# A minibinder against a Lactobacillus chorismate mutase domain

The target is a chorismate mutase domain-containing protein from an unclassified Lactobacillus.

Target sequence: MTEREQIDQIDHEMTVLFTQRMQLSKKIAAAKFAAKAPVSDRKREEEIIKNELAKLPNDELKSYLRDFYRDVFLISKQYQAKLIKGWRDKNDEN

Starting binder sequence: NKITVETLRAMLKEAADGHSNFPDAHRAFERIFARLKAQGASEELFDIYERAFDELLIKFADEPAFANQ

Backbone model:
């Protein structure tokens, strides 16, 4: 396989994992909405980043992985916020 | 100076209201988070922060913006 074909396969796997992660994020948001608790947890996000950076074999990719996870968490929270806004609007109709 | 409940609420309100776009407001919130972490802030202060950040996200929920826009 060419390097391009290998990246294409990785991109497919990343899409599958992204979908799974966002499905769980929706479930978490629903539970947090029902409990009147925030979905954002910046302290936990920093702990997760620290733990994932420690898995890297050297320092070369650390700054890139940190930025990657920060974006993943922000995208997830933006999705959750959109859902919560919609659920609030439905409750206000009643 | 250590951030108190009253000071934190004022800082978060200004960060949310003082910017017309999510990336700028988000950067202001991240500066506040860094200060809370640095002072070893209580769980009460972090709960106030997290609730305000949720409201910021909801405020911009119909505007597709990432932190690096």
């Amino acid at each position: 396989m060419t390097e391009r074909e290998q990246i294409d396969q990785i991109d497919h796997e990343m899409t599958v994992l992204f979908t799974q992660r966002m499905q769980l994020s929706k479930k978490i948001a629903a539970a947090k909405f029902a409990a009147k608790a925030p979905v954002s947890d910046r302290k936990r996000e920093e702990e997760i980043i620290k733990n994932e950076l420690a898995k890297l074999p050297n320092d070369e990719l650390k700054s890139y992985l940190r930025d990657f996870y920060r974006d993943v968490f922000l995208i997830s929270k933006q999705y959750q916020a959109k859902l919560i806004k919609g659920w609030r609007d439905k409750n206000d109709e009643n | 100076n250590k951030i108190t409940v009253e000071t934190l609420r004022a800082m978060l309100k200004e960060a949310a209201d003082g910017h017309s776009n999510f990336p700028d407001a988000h950067r202001a919130f991240e500066r506040i988070f860094a200060r809370l972490k640095a002072q070893g802030a209580s769980e009460e202060l972090f709960d106030i922060y997290e609730r305000a950040f949720d409201e910021l996200l909801i405020k911009f929920a119909d505007e597709p913006a990432f932190a690096n826009q």

Every structure and every change in binding described here is computed, and none has been measured.

## The binder's third helix

The first mutant has leucine in place of the binder's Asp54. Set against the starting design, it is predicted to bind the target better. Asp54, in the third helix, lies against the target's Pro38 and hydrogen bonds to the backbone of Val39 and Ser40 in the same loop. Leucine cannot make those bonds and instead meets Ala81 on a target helix. The binder's Leu57 also reaches Ala81, and its Phe66 gains contact with the target's Gln78. The added nonpolar contact plausibly outweighs the lost hydrogen bonds in this setting. The Leu54 mutant becomes the working design.

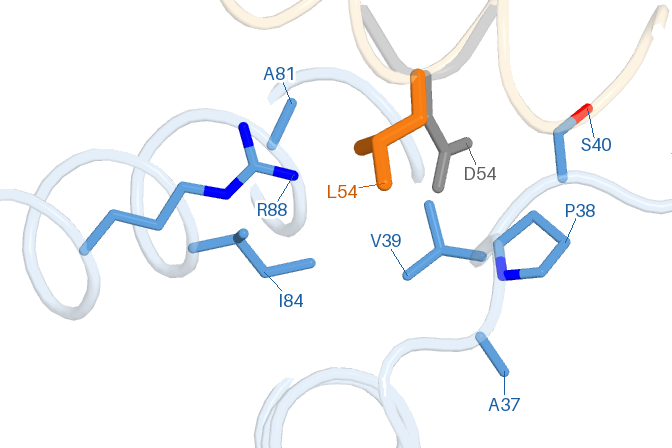
Leucine in place of Asp54 near the target's Pro38, Val39, Ser40 and Ala81, with the old side chain in gray, the new one in orange and target residues in blue. Each close-up shows one of several predicted models, with close polar atoms joined by dashes; the text follows the consensus of the predictions, so the two can differ.

With valine in place of the neighboring Glu55, modelled binding appears diminished. Glu55 forms a salt bridge with the target's Arg88, whereas the short, uncharged valine finds no lasting partner. The binder's Glu50 and Asp62 also lose close contact with the target's Arg42 and Lys85, respectively. The missing charge pair is the simplest explanation, and Glu55 stays.

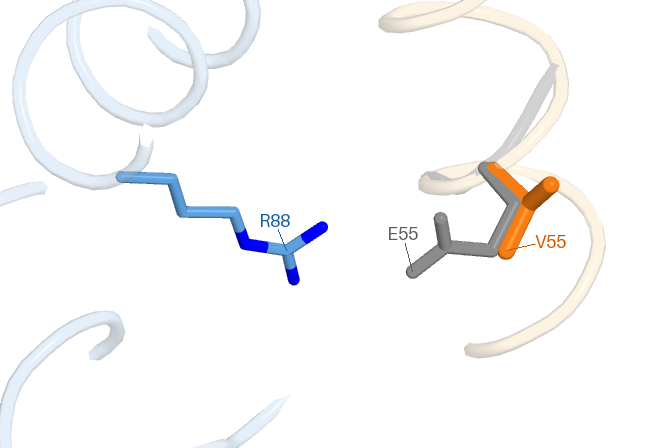
Valine in place of Glu55, beside the target's Arg88.

The predicted affinity conferred by lysine in place of the binder's Tyr49 trails that of the working design by a wide margin. Tyr49 only grazes the target's Arg42, yet with lysine the complex has no reliably modelled arrangement. Repulsion between lysine and arginine could contribute, but so slight an original contact does not explain so large a loss. The swap is dropped.

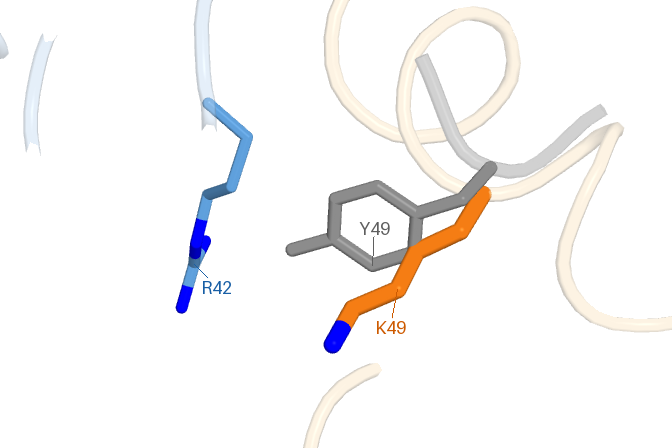
Lysine in place of Tyr49, beside the target's Arg42.

There is reason to expect that glutamate in place of the same Tyr49 makes binding much weaker. Glutamate could in principle pair with the target's Arg42, but again the binder cannot be placed with confidence. Since both signs of charge fare badly, the likelier cause is the loss of the aromatic ring or the arrival of any charge here. Tyr49 may help hold the binder's own helices together, and it is retained.

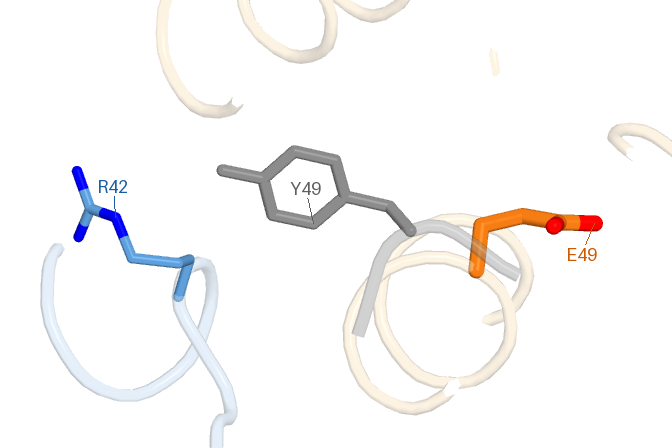
Glutamate in place of Tyr49 near the target's Arg42, with the mutant laid onto the earlier design's pose.

The next mutant combines three binder swaps: glutamate in place of Asp17, aspartate in place of Glu43 and asparagine in place of Glu50. Their joint effect on binding is predicted to be neutral. Position 17, in the first helix, makes no persistent target contact with either acid, and Asp43 preserves the salt bridge that Glu43 makes to the target's Lys43.

Glu50 lies along the target's Pro38, Ser40, Asp41 and Arg42, hydrogen bonding to Ser40 and the Arg42 backbone while holding its negative charge close to that of Asp41. Asn50 removes this pairing of like charges and bonds to the backbone of Ser40 and Arg42. It rests less against Arg42, which the binder's Tyr49 now meets more fully. The three swaps may each matter little or may offset one another, and none is carried forward.

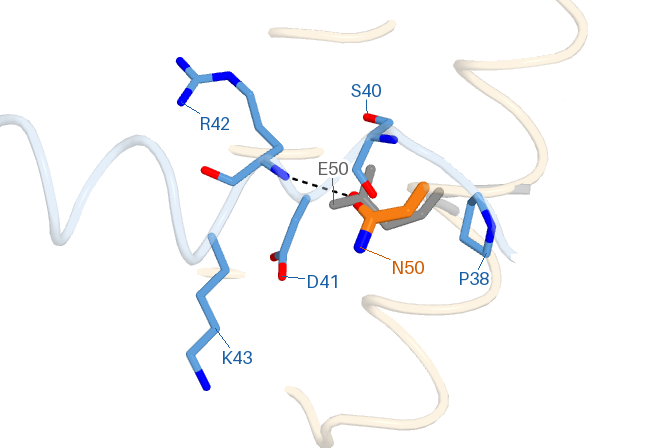
Asparagine in place of Glu50, among the target's Pro38, Ser40, Asp41, Arg42 and Lys43.

## The binder's tail and the surface around the target's Arg42 and Lys43

A mutant with serine in place of Gln69 is compared with the working design, and its computed binding is indistinguishable. This is the last residue of the binder's tail, and neither side chain holds on to the target. The binder's Ile58 picks up a contact with the target's Arg88, to no evident benefit. Gln69 is kept.

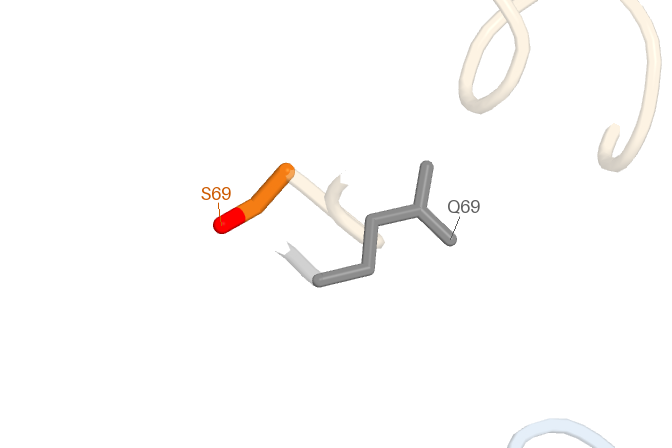
Serine in place of Gln69, with the old binder laid onto the new pose and no target residue close enough to be drawn.

In the presence of threonine in place of Phe66, also in the tail, predicted binding appears unaffected. The phenyl ring rests against the target's Gln78, while the smaller threonine makes no regular contact, and the binder's Glu50 slips off the target's Arg42. The ring's contact seems to be worth little, as often happens on a mobile terminal segment. The working design is unchanged.

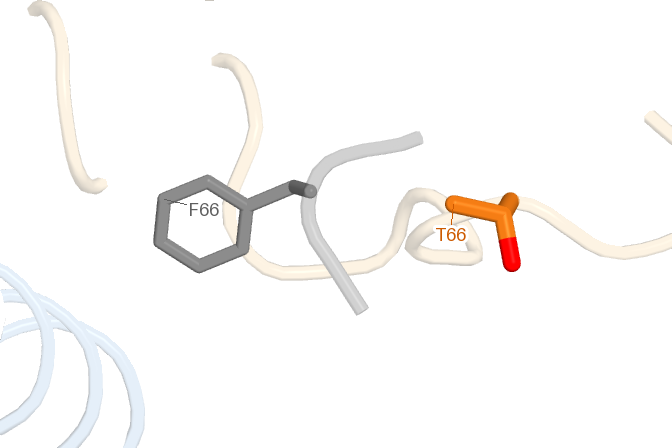
Threonine in place of Phe66, with the old binder laid onto the new pose and no target residue near enough to appear.

The modelled affinity conferred by glutamate in place of Phe33 about equals that of the working design. Phe33, in the binder's second helix, spreads across the target's Arg42, Lys43 and Glu46, whereas glutamate only brushes Arg42.

The surrounding contacts rearrange. The binder's Lys37 forms a salt bridge with the target's Glu46, its Glu43 forms one with Arg42, and its Phe46 shifts from Lys43 to Arg42. Meanwhile the binder's Glu30 loses its bridge to Arg42, and Glu50 leaves the target's Pro38. The new pairings may compensate for the lost ring, but with no net gain the swap is not adopted.

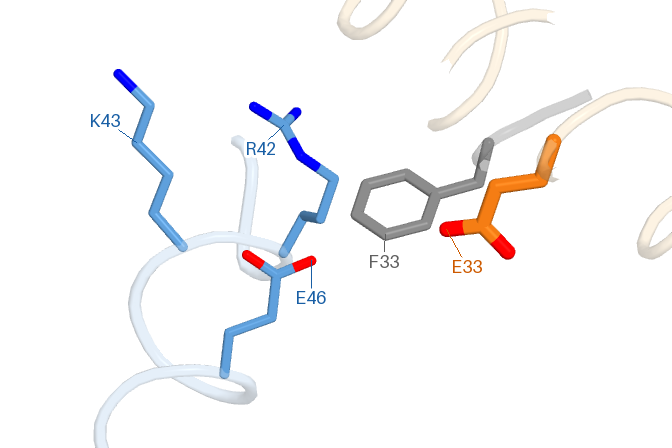
Glutamate in place of Phe33, facing the target's Arg42, Lys43 and Glu46.

Asparagine in place of the binder's Glu43 is expected to make binding neither stronger nor weaker. The salt bridge from this third-helix position to the target's Lys43 becomes a hydrogen bond to the same residue. A polar partner appears to be enough for this lysine, with or without a full charge. Glu43 remains.

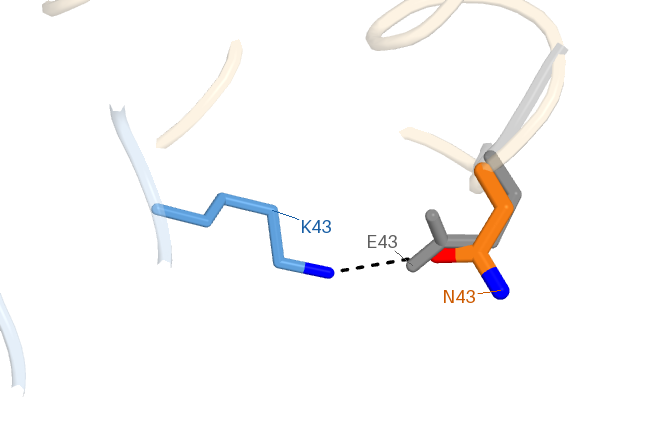
Asparagine in place of the binder's Glu43, beside the target's Lys43.

Leucine in place of Phe66 is assessed for its effect on binding, and the prediction is neutral. Like threonine, leucine gives up the contact with the target's Gln78, and here the binder's Asp62 also sits less closely against the target's Lys85. That a polar and a nonpolar replacement both pass without cost suggests the target asks little of this position. The swap is set aside.

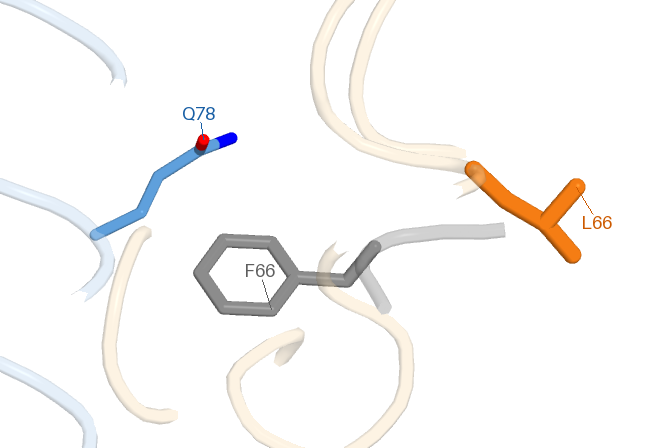
Leucine in place of Phe66, near the target's Gln78.

Another mutant carries methionine in place of Lys37, asparagine in place of Glu50 and valine in place of Phe66. Against the working design, its predicted binding is superior. Position 37, in the binder's second helix, trades a glancing contact with the target's Glu46 for an equally light one with Lys43. Asn50 lies against the target's Ser40 and Asp41 and bonds to the backbone of Ser40 and Arg42, without the like charge near Asp41. Val66 does not keep the contact with Gln78.

Elsewhere, the binder's Tyr49 settles against the target's Arg42, Phe53 against Leu74 and Leu54 against Ile84, which suggests a snugger fit overall. Relief of repulsion is an appealing explanation, but Asn50 was also part of a neutral combination, so no single swap can take the credit. All three enter the working design.

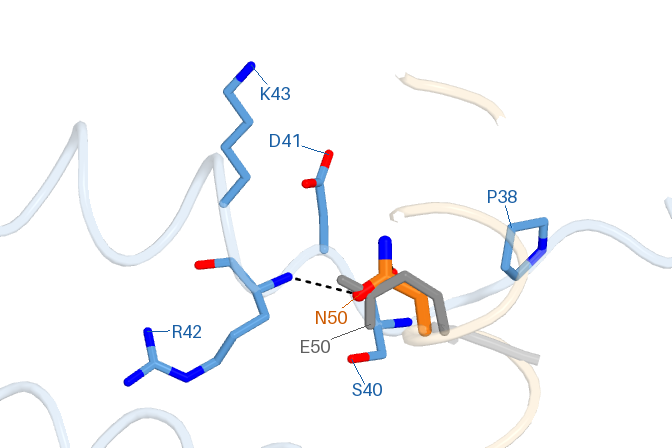
Asparagine in place of Glu50 in this triple mutant, with the target's Pro38, Ser40, Asp41, Arg42 and Lys43.

## Nonpolar side chains against the target's helices

With tyrosine in place of the binder's Phe33, computed binding appears diminished. The ring still meets the target's Arg42 and Lys43 but no longer Glu46, and the binder's Asn50 loses its hydrogen bond to the target's Ser40 backbone. Glutamate was tolerated here in the earlier working design, so polarity alone is an unlikely cause. A hydroxyl on the end of a rigid ring may be harder to accommodate than a flexible side chain. Phe33 stays.

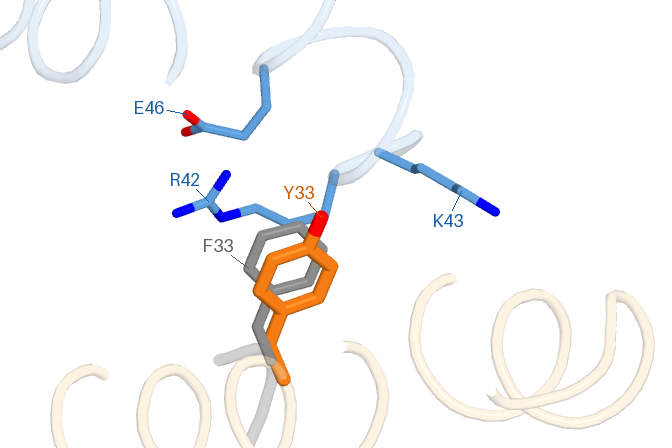
Tyrosine in place of Phe33, facing the target's Arg42, Lys43 and Glu46.

The affinity predicted for leucine in place of the binder's Phe46 matches that of the working design. Both side chains lie against the target's Lys43, whose long hydrocarbon stem can accept either an aromatic or an aliphatic neighbor. The binder's His26 loses touch with the target's Leu74 at no apparent cost. Phe46 is kept.

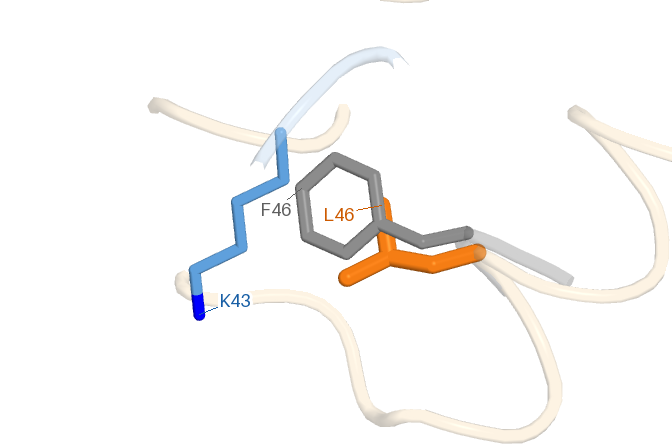
Leucine in place of Phe46, against the target's Lys43.

There is reason to expect that glutamine in place of the binder's Ile58 makes binding far weaker. Ile58, late in the third helix, fits against the target's Ala81 and Lys85. With glutamine, no dependable arrangement of the complex emerges. An alanine methyl group and a lysine stem offer a polar amide little in return for the water it would shed, so Ile58 probably serves as a hydrophobic anchor. It is retained.

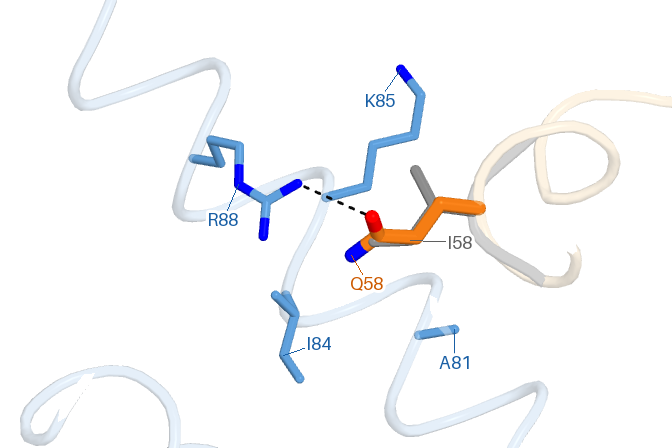
Glutamine in place of Ile58, near the target's Ala81, Ile84, Lys85 and Arg88.

Tryptophan in place of Phe22, in the binder's second helix, is evaluated for its effect on binding, and the computed verdict is unfavorable. Tryptophan still touches the target's Leu74, as phenylalanine does, but the binder's His26 and Phe53 both lose their contact with that leucine. The larger ring seems to crowd out neighbors that shared the same small hydrophobic surface. The swap is dropped.

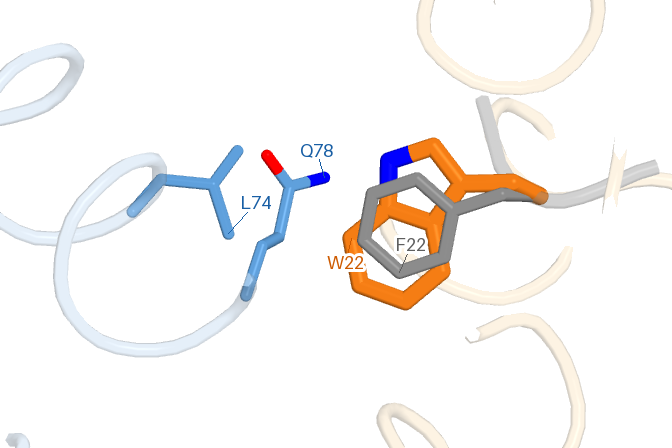
Tryptophan in place of Phe22, near the target's Leu74 and Gln78.

## The target's loop from Pro38 to Asp41

A mutant with aspartate in place of the binder's Leu54 restores the starting residue. Set against the working design, it is predicted to bind better. Leu54 touches the target's Val39, Ala81 and Ile84. Asp54 gives up that nonpolar packing to lie against Pro38 and hydrogen bond to the backbone of Val39 and Ser40, with a further bond to Ser40. The binder's His26 loses contact with the target's Leu74.

The opposite swap was favored earlier, so the preference at position 54 depends on its surroundings. One plausible reading is that Glu50 and Asp54, a helical turn apart, gathered too much negative charge near the target's Asp41. With neutral Asn50, aspartate could bond to the loop at less cost, although Met37 and Val66 also distinguish the two backgrounds. Asp54 is carried forward.

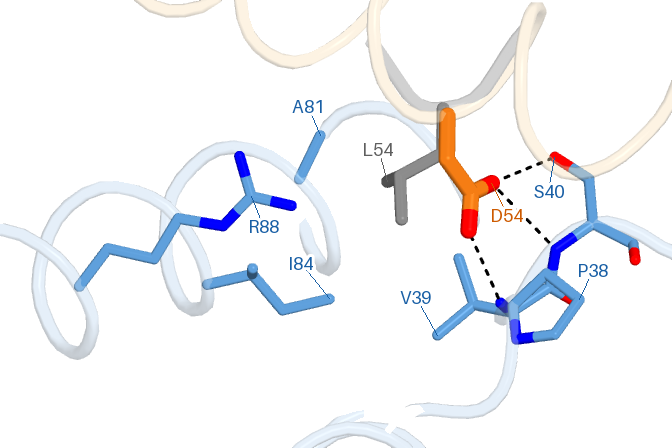
Aspartate in place of Leu54, among the target's Pro38, Val39, Ser40, Ala81 and Ile84.

## What the target asks of a binder

This last mutant is the best design overall. It differs from the start only by Met37, Asn50 and Val66, yet it is predicted to bind far better, with a confidently modelled interface.

Final binder sequence: NKITVETLRAMLKEAADGHSNFPDAHRAFERIFARLMAQGASEELFDIYNRAFDELLIKFADEPAVANQ

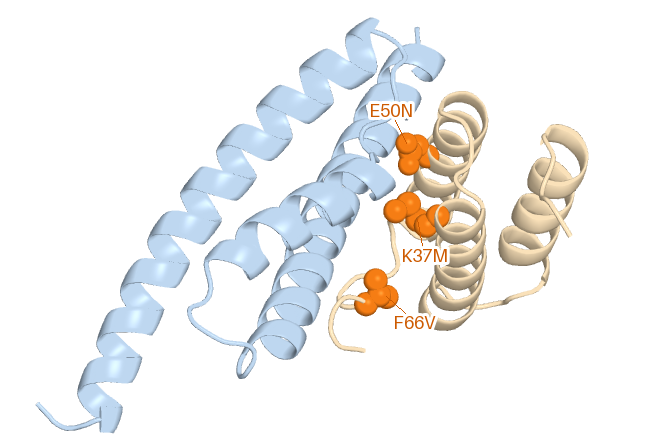
The whole final complex, with the target in pale blue, the binder in pale orange and the side chains that differ from the start as orange spheres.

The predictions favor a binder whose third helix offers hydrogen bonds to the target's loop and nonpolar surface to the nearby target helix. At the loop, they favor neutral Asn50 together with Asp54, both bonding to the target's backbone. Along the helix, they favor hydrophobic Ile58 against Ala81 and Lys85, and acidic Glu55 opposite Arg88. The binder's Phe22 and Phe53 share the target's Leu74, while Phe33 and Tyr49 meet Arg42. Salt bridges from the binder's Glu30 to Arg42 and from Asp62 to Lys82 and Lys85 also appear in the final model, though neither binder residue was varied.

There is more latitude opposite the target's Lys43, where binder position 43 accepts an acid or an amide and position 46 accepts phenylalanine or leucine. Tail positions 66 and 69 also tolerate change. The predictions argue most strongly against a charge in place of Tyr49 or a polar amide in place of Ile58. They also disfavor enlarging the rings at positions 22 and 33, losing the acid at 55 and, more tentatively, placing acids at both 50 and 54 near the target's Asp41.